# Mutating a minibinder against a Flavobacteriales DUF4142 domain-containing protein

Target, the DUF4142 domain-containing protein: MKLMLSLLAAFVMFFQSSDLEALRDSYAVANQSKENAKNFIEIADKKTSSDPVISGYKAAAKVLEAKVSTEGKRKSLVKTGATSLESLIKSNPNNTELRLIRLSVQENVPKIVGYHKNLKEDKEFVLSNYSKQNAALKSYIKKFAAQSKTMTAAEKATLK

Starting minibinder, 68 residues: SDDDENAPDAGTPAGKLRRRLRDLLNYIAFLMEYVEPDEDEEASPEEYARRKRLLRENTTEAIAAFLQ

In silico complex, binder last:
Amino acid sequence: MKLMLSLLAAFVMFFQSSDLEALRDSYAVANQSKENAKNFIEIADKKTSSDPVISGYKAAAKVLEAKVSTEGKRKSLVKTGATSLESLIKSNPNNTELRLIRLSVQENVPKIVGYHKNLKEDKEFVLSNYSKQNAALKSYIKKFAAQSKTMTAAEKATLK
Amino acid sequence: SDDDENAPDAGTPAGKLRRRLRDLLNYIAFLMEYVEPDEDEEASPEEYARRKRLLRENTTEAIAAFLQ
Repeated sequence: MKLMLSLLAAFVMFFQSSDLEALRDSYAVANQSKENAKNFIEIADKKTSSDPVISGYKAAAKVLEAKVSTEGKRKSLVKTGATSLESLIKSNPNNTELRLIRLSVQENVPKIVGYHKNLKEDKEFVLSNYSKQNAALKSYIKKFAAQSKTMTAAEKATLK
Repeated sequence: SDDDENAPDAGTPAGKLRRRLRDLLNYIAFLMEYVEPDEDEEASPEEYARRKRLLRENTTEAIAAFLQ
């Protein structure tokens, strides 16, 4: 009986980590094509969770909806996603993955959008806190860094 | 628009070009939404000029990338 409860707990923890893995894997390529963007948006839309990081990916998905929208209201979609992301970071200021999500969103919106003021701040936060993160998040930060427009080659080289 | 990815010719040069053109036009439409003020926003002539300059610059870059 006690062993079965321990195995059930381990099984539940495994499924929770697979939600983040799916979001990270799909978001890593989401800005590369409309097809990839739609896939990420669909995955994020299906997640229901109080986890602020999952909510952060849902906010990023809202911003990305503006890129694939054909019916207007692109400014409203971006505003909704950016406002949600700012609220999440205000409530969770030391969460490294939320800072990484904002860095990615700000790197990938056009300049006319005017959502770019945190690029340096969030880059520095992610770099400074990288060594404290678990292996899965470290791996994801390295994937992000390979595509980052904000990180320098020297900074990318520090991510072991 | 979504039917372009699933069209029978989606893998051909013509199908790929059609999707690239659709994406360029959608991107330009996105940029154009940001030139117009919001319902309750008052944009100065200077701010409006800045938005038009950024629209022109971003559109020029996107067209150049499309032609490569």

The site on the target combines nonpolar residues (A66, V78, P110, I112, V113) with many basic ones (K34, K67, R74, K75, K79, K111). The starting binder meets it mainly through helix 2 and the following loop, with further contacts from helices 1 and 3. Below, target residues are labelled as such, and all others belong to the binder.

Every structure here is modelled, and every effect on binding is computed from those models rather than measured. Each design is built on the current lead, initially the starting sequence, and compared with it.

## Design 1: D2E and F30D

Together, D2E and F30D give a large predicted loss. In the current lead, D2 in helix 1 forms a salt bridge with target K38, while F30 in helix 2 nestles among target A66, K67, R74, V78, P110 and V113. The mutant cannot be placed reliably. Losing the ring is the likelier cause, though this pair cannot establish that.

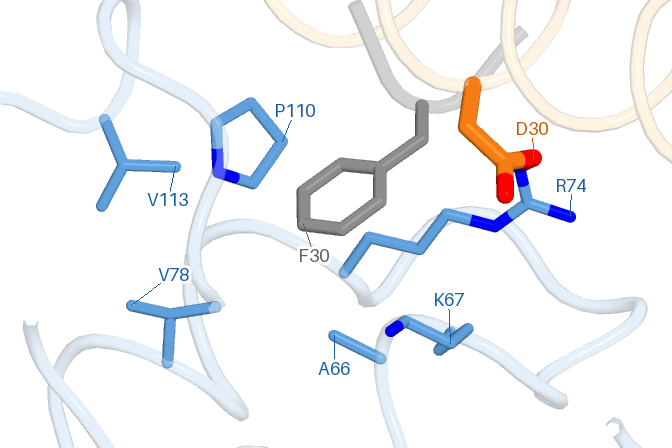
F30D beside target A66, K67, R74, V78, P110 and V113, with the old side chain gray, the new one orange and target residues blue. Here and below, any dashes link polar atoms that lie close in one sampled model; the description keeps to bonds found in a majority of the models.

## Design 2: R51E

With R51E, predicted affinity decreases. R51 in helix 3 only grazes target I112, and the charge-reversed mutant has no dependable pose. So slight a contact does not explain the loss.

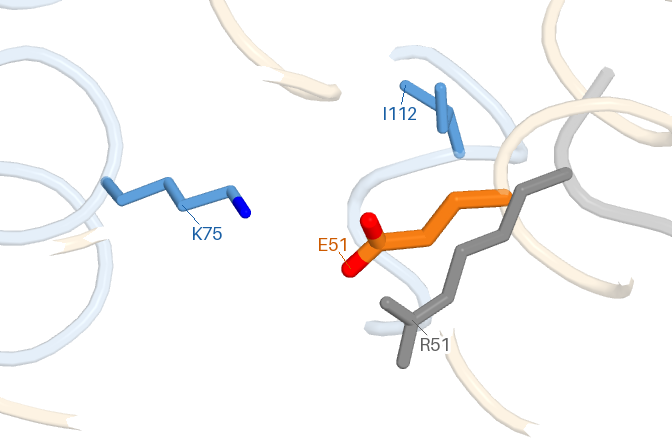
R51E with target K75 and I112.

## Design 3: F30D

F30D alone is far less likely to bind, by the model. No convincing complex emerges, so this mutation is damaging even without D2E. A short, charged aspartate probably cannot replace the ring against nonpolar surface, despite the nearby positive charges of target K67 and R74.

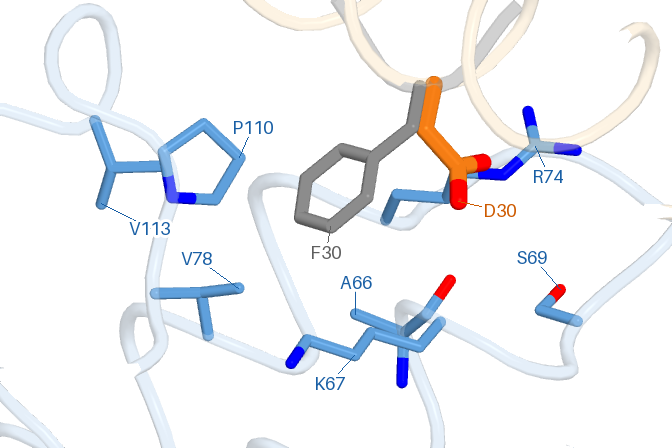
F30D laid onto the earlier design's pose, among target A66, K67, R74, V78, P110 and V113.

## Design 4: E5A

E5A leaves predicted affinity about the same. E5 in helix 1 rests against the like-charged target E35, whereas alanine makes no consistent contact. E33 also stops packing against target K75. Relieved repulsion may offset lost packing, and the mutation is not kept.

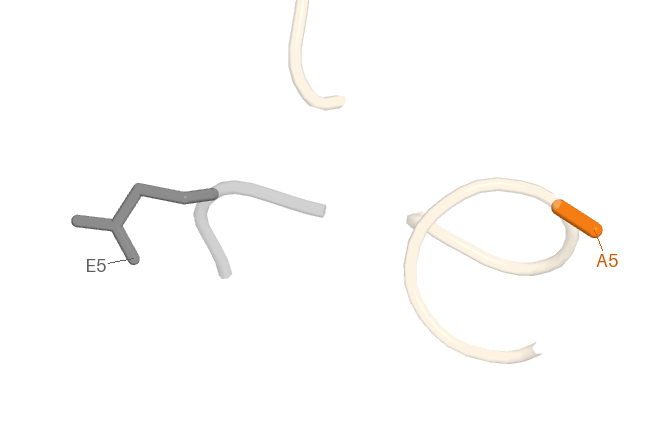
E5A, with the old binder laid onto the new pose and no target residue near enough to draw.

## Design 5: E33D

E33D is level with the current lead by the score and is not carried forward. E33 in helix 2 forms a salt bridge with target R74 and hydrogen bonds to the backbone of target R74 and K75. The shorter aspartate loses the bridge but still contacts both residues. Meanwhile, L31 shifts from target P110 to target I112, and R50 bonds to the latter's backbone, which may compensate.

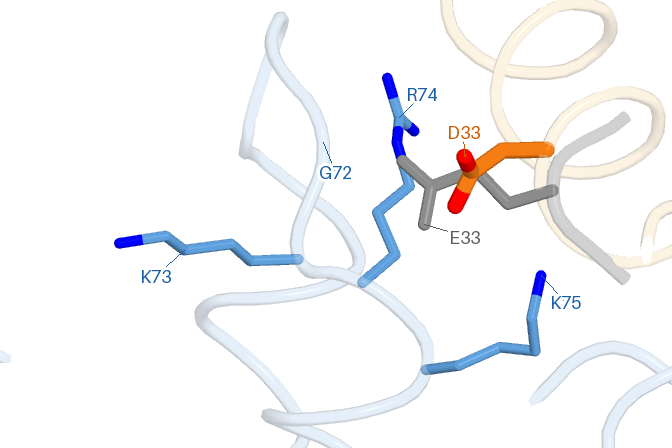
E33D beside target G72, K73, R74 and K75.

## Design 6: D23V and E36A

Combining D23V with E36A brings a predicted loss. D23 in helix 2 lightly touches target K34, and the backbone of loop residue E36 hydrogen bonds to target K75. The mutant's placement is uncertain. Removing two acids may weaken attraction to this basic site, but their effects cannot be separated.

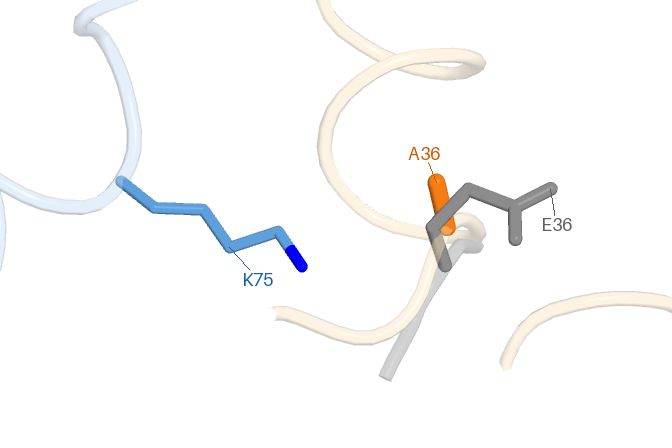
E36A near target K75.

## Design 7: F30L and D38L

The design carrying F30L and D38L is inferior by the score and has no trustworthy pose. Leucine keeps position 30 nonpolar but offers less surface than the ring, and at loop position 38 it cannot form the salt bridge with target K75. Either change could be responsible.

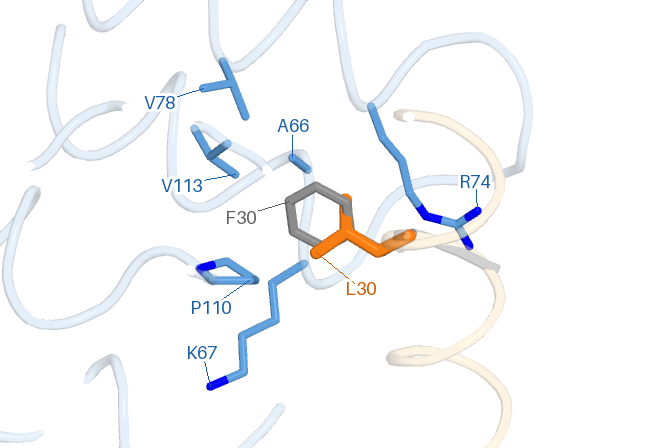
F30L among target A66, K67, R74, V78, P110 and V113.

## Design 8: Y34F

Y34F yields a predicted gain and becomes the current lead. Y34 in helix 2 lies against target K75, I112 and V113. Phenylalanine keeps those contacts and adds target V78, suggesting that this largely nonpolar patch suits a ring without a hydroxyl. Elsewhere, D38 gains a salt bridge with target K79 and the N26 backbone bonds to target R74, while E33 loses its packing against target K75.

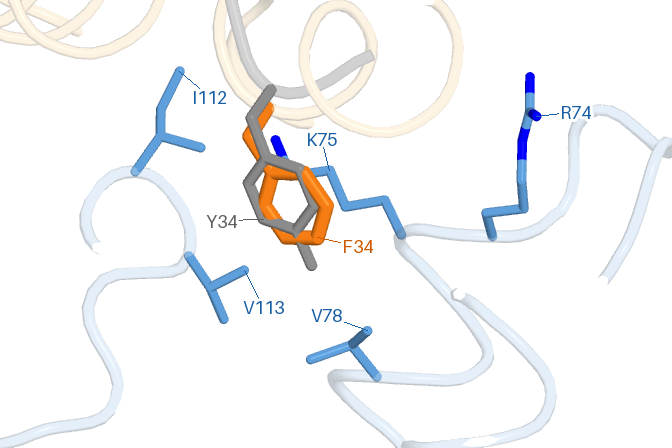
Y34F with target R74, K75, V78, I112 and V113.

## Design 9: A7D and A29G

Adding A7D and A29G makes no appreciable difference to predicted affinity. Loop position 7 has no lasting target contact with either side chain. A29 in helix 2 brushes target R74, and glycine makes a backbone hydrogen bond to it, without evident net benefit. Neither mutation is kept.

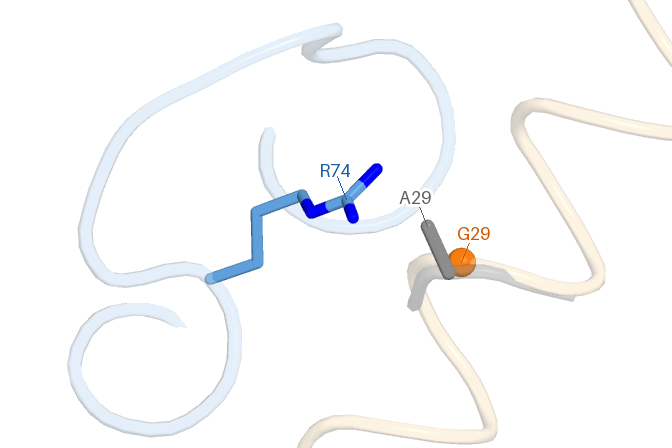
A29G beside target R74.

## Design 10: E36W and L55F

Predicted affinity decreases with E36W and L55F. Position 36 retains its backbone bond to target K75, and position 55 in helix 3 still only skims target I112, so neither larger ring adds packing. N26 trades its bond to target R74 for one to the backbone of target K67, F30 picks up target V113, and E41 pairs with target K75. These mixed changes leave the loss unexplained.

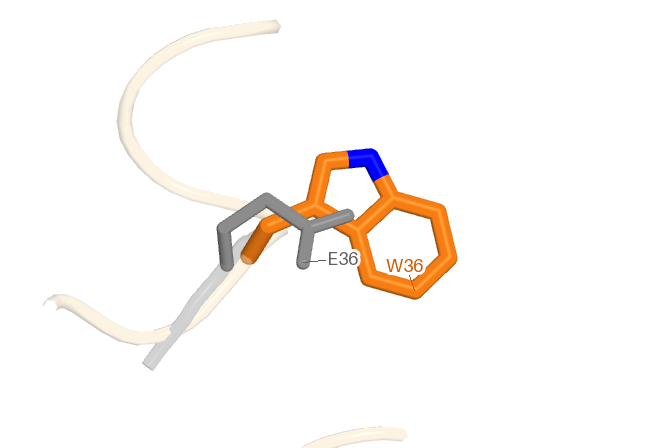
E36W, with no target residue close enough to draw.

## Design 11: F30E and E33Q

F30E with E33Q is far inferior by the score, and no reliable complex results. Glutamate puts charge where F30 meets target A66, V78 and P110, while neutral glutamine cannot keep the salt bridge with target R74. The resemblance to F30D points toward position 30, although E33Q may contribute.

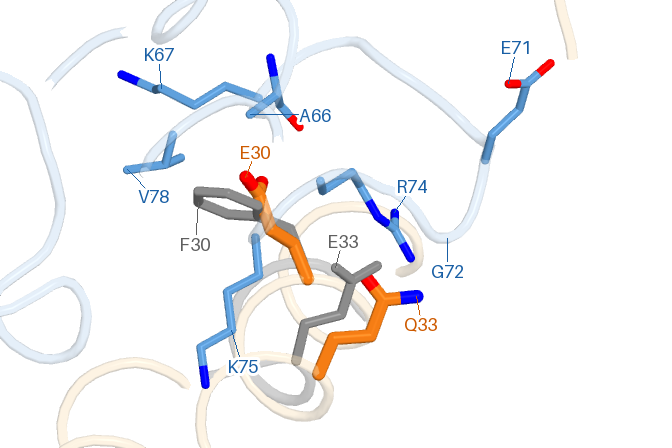
F30E and E33Q laid onto the earlier design's pose, near target A66, K67, R74, K75 and V78.

## Design 12: L31I and F34I

A large predicted loss follows from L31I and F34I. In the current lead, L31 in helix 2 touches target P110, and F34 covers target K75, V78, I112 and V113. The mutant finds no clear binding mode. Isoleucine is also nonpolar, so its shape, branched close to the backbone, may fit poorly at one or both positions.

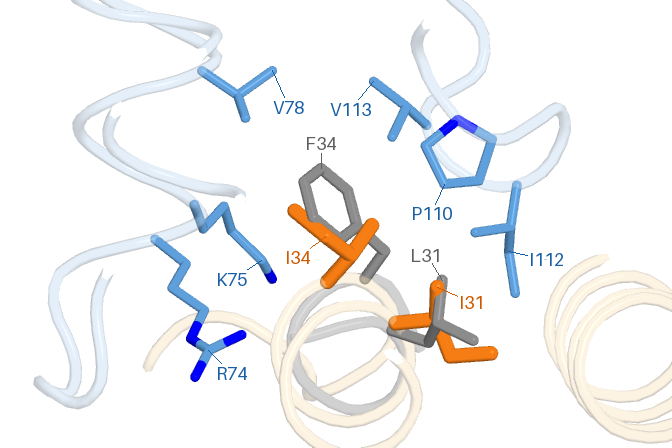
L31I and F34I with target K75, V78, P110, I112 and V113.

## Design 13: R22Y

R22Y is about as likely to bind as the current lead, by the model, and is not retained. R22 in helix 2 sits near the positive target K34. Tyrosine removes that pairing but makes no stable contact, suggesting that the repulsion costs little.

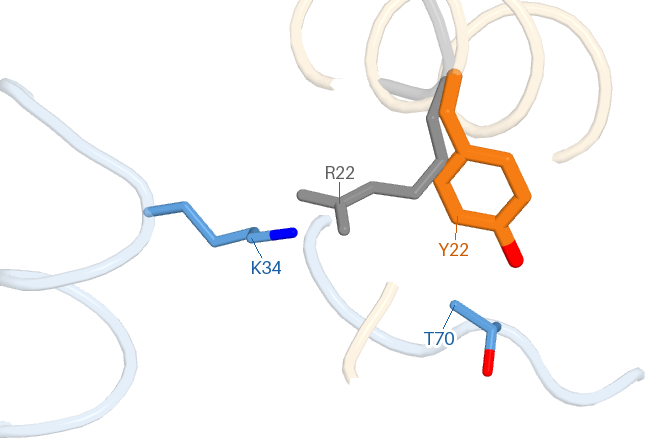
R22Y with target K34 and T70.

## Design 14: F34I and L54F

With F34I and L54F, predicted affinity decreases sharply, and the pose is unresolved. The mutations remove the ring at 34 and add bulk where L54 in helix 3 fits against target K111 and I112. Both designs containing F34I fare very poorly, which casts suspicion on it without isolating it.

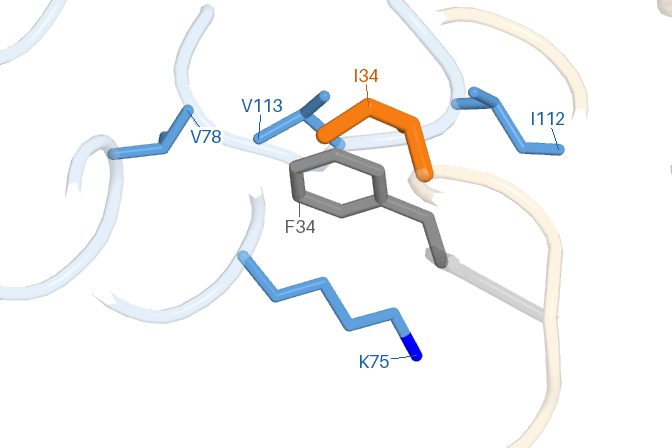
F34I beside target K75, V78, I112 and V113.

## Design 15: L54M

L54M is less likely to bind, by the model. Methionine keeps leucine's contacts with target K111 and I112, but the N26 backbone loses its bond to target R74. The local contacts reveal no cause, though the more flexible side chain may fit less snugly.

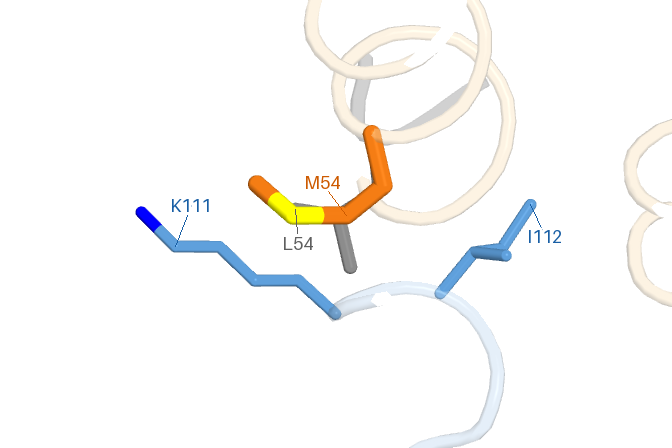
L54M against target K111 and I112.

## Design 16: D23Y and P37A

D23Y and P37A produce a predicted loss. In the current lead, D23 forms a salt bridge with target K34, which tyrosine replaces with packing. Loop position 37 stays in marginal contact with target K75, but D38 loses its bridge to target K79. N26 switches from target R74 to the backbone of target K67, and F30 gains target V113. The lost charge pairs plausibly outweigh the new contacts.

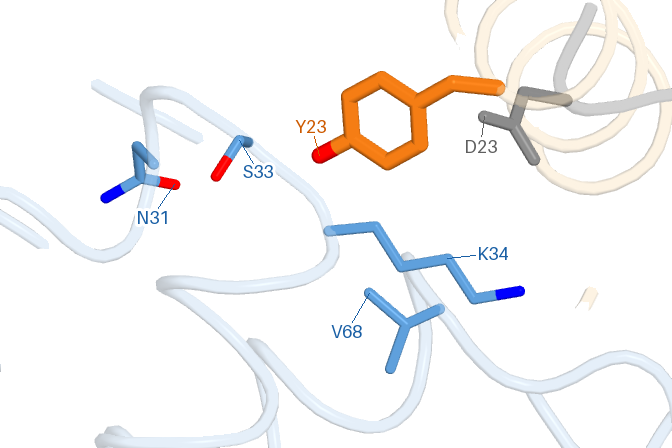
D23Y near target N31, S33, K34 and V68.

## Design 17: L54V and L55I

The pairing of L54V and L55I is far less likely to bind, by the model, and cannot be positioned with confidence. Valine may fall short of target K111 and I112, which L54 reaches, while L55 has little contact to lose. Two adjacent beta-branched residues could also destabilize helix 3.

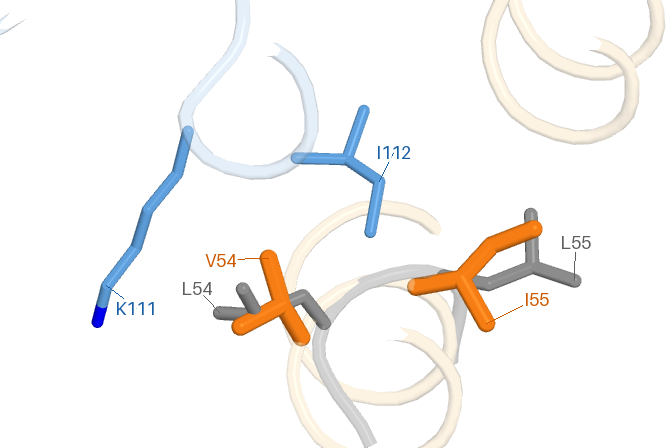
L54V and L55I with target K111 and I112.

## Design 18: R50H and N58D

With R50H and N58D, predicted affinity increases greatly, and both helix 3 mutations enter the current lead. Position 50 has no persistent target contact before or after. N58 hydrogen bonds to the backbone of target I112, whereas D58 bonds to the backbone of both target K111 and I112 and rests against target P110 and K111. Target K111 also gains packing from E57 and a salt bridge with E61.

A carboxylate is a good acceptor for backbone NH groups exposed at the start of a helix, where target K111 and I112 lie. That makes N58D the likelier contributor, though it is not tested alone.

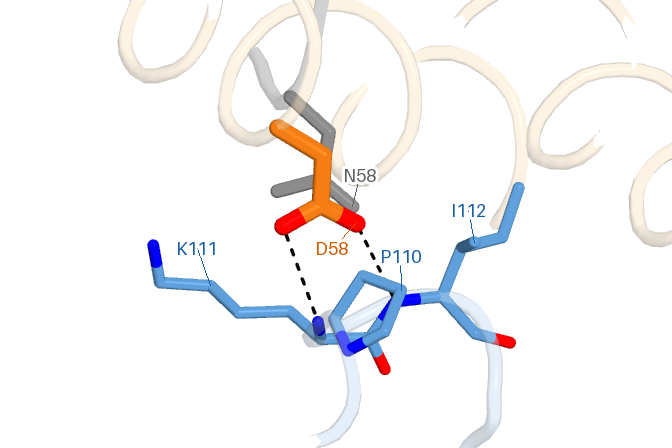
N58D with target P110, K111 and I112.

## The design carrying Y34F, R50H and N58D

The best design overall is far superior to the start by the score, and its interface is predicted with confidence.

Final sequence: SDDDENAPDAGTPAGKLRRRLRDLLNYIAFLMEFVEPDEDEEASPEEYAHRKRLLREDTTEAIAAFLQ

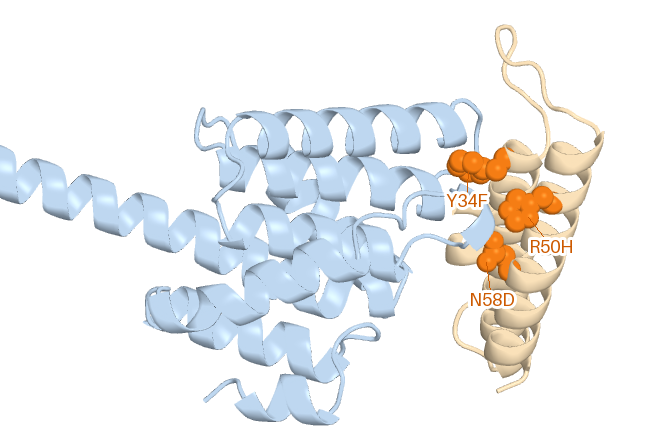
The whole final complex, with the target pale blue, the binder pale orange and the side chains changed by Y34F, R50H and N58D as orange spheres.

## What this target wants from a binder

The predictions favor a closely fitted nonpolar core. Phenylalanine suits position 30, against target A66, V78 and P110, and is preferred to tyrosine at 34, against target V78, I112 and V113. Leucine remains the best-supported choice at 31 and 54.

Around that core, they favor acids facing the target's basic residues: D23 with target K34, D38 with target K75 and K79, and E61 with target K111. Either glutamate or aspartate serves at 33, beside target R74. Aspartate at 58 appears suited to the backbone of target K111 and I112, although its predicted gain is shared with R50H.

The clearest change to avoid is an acid at 30, and R51E shows that extra negative charge is no general remedy. Methionine at 54 is also disfavored. Paired mutations argue, less directly, against beta-branched replacements in the core and against removing the acids around it.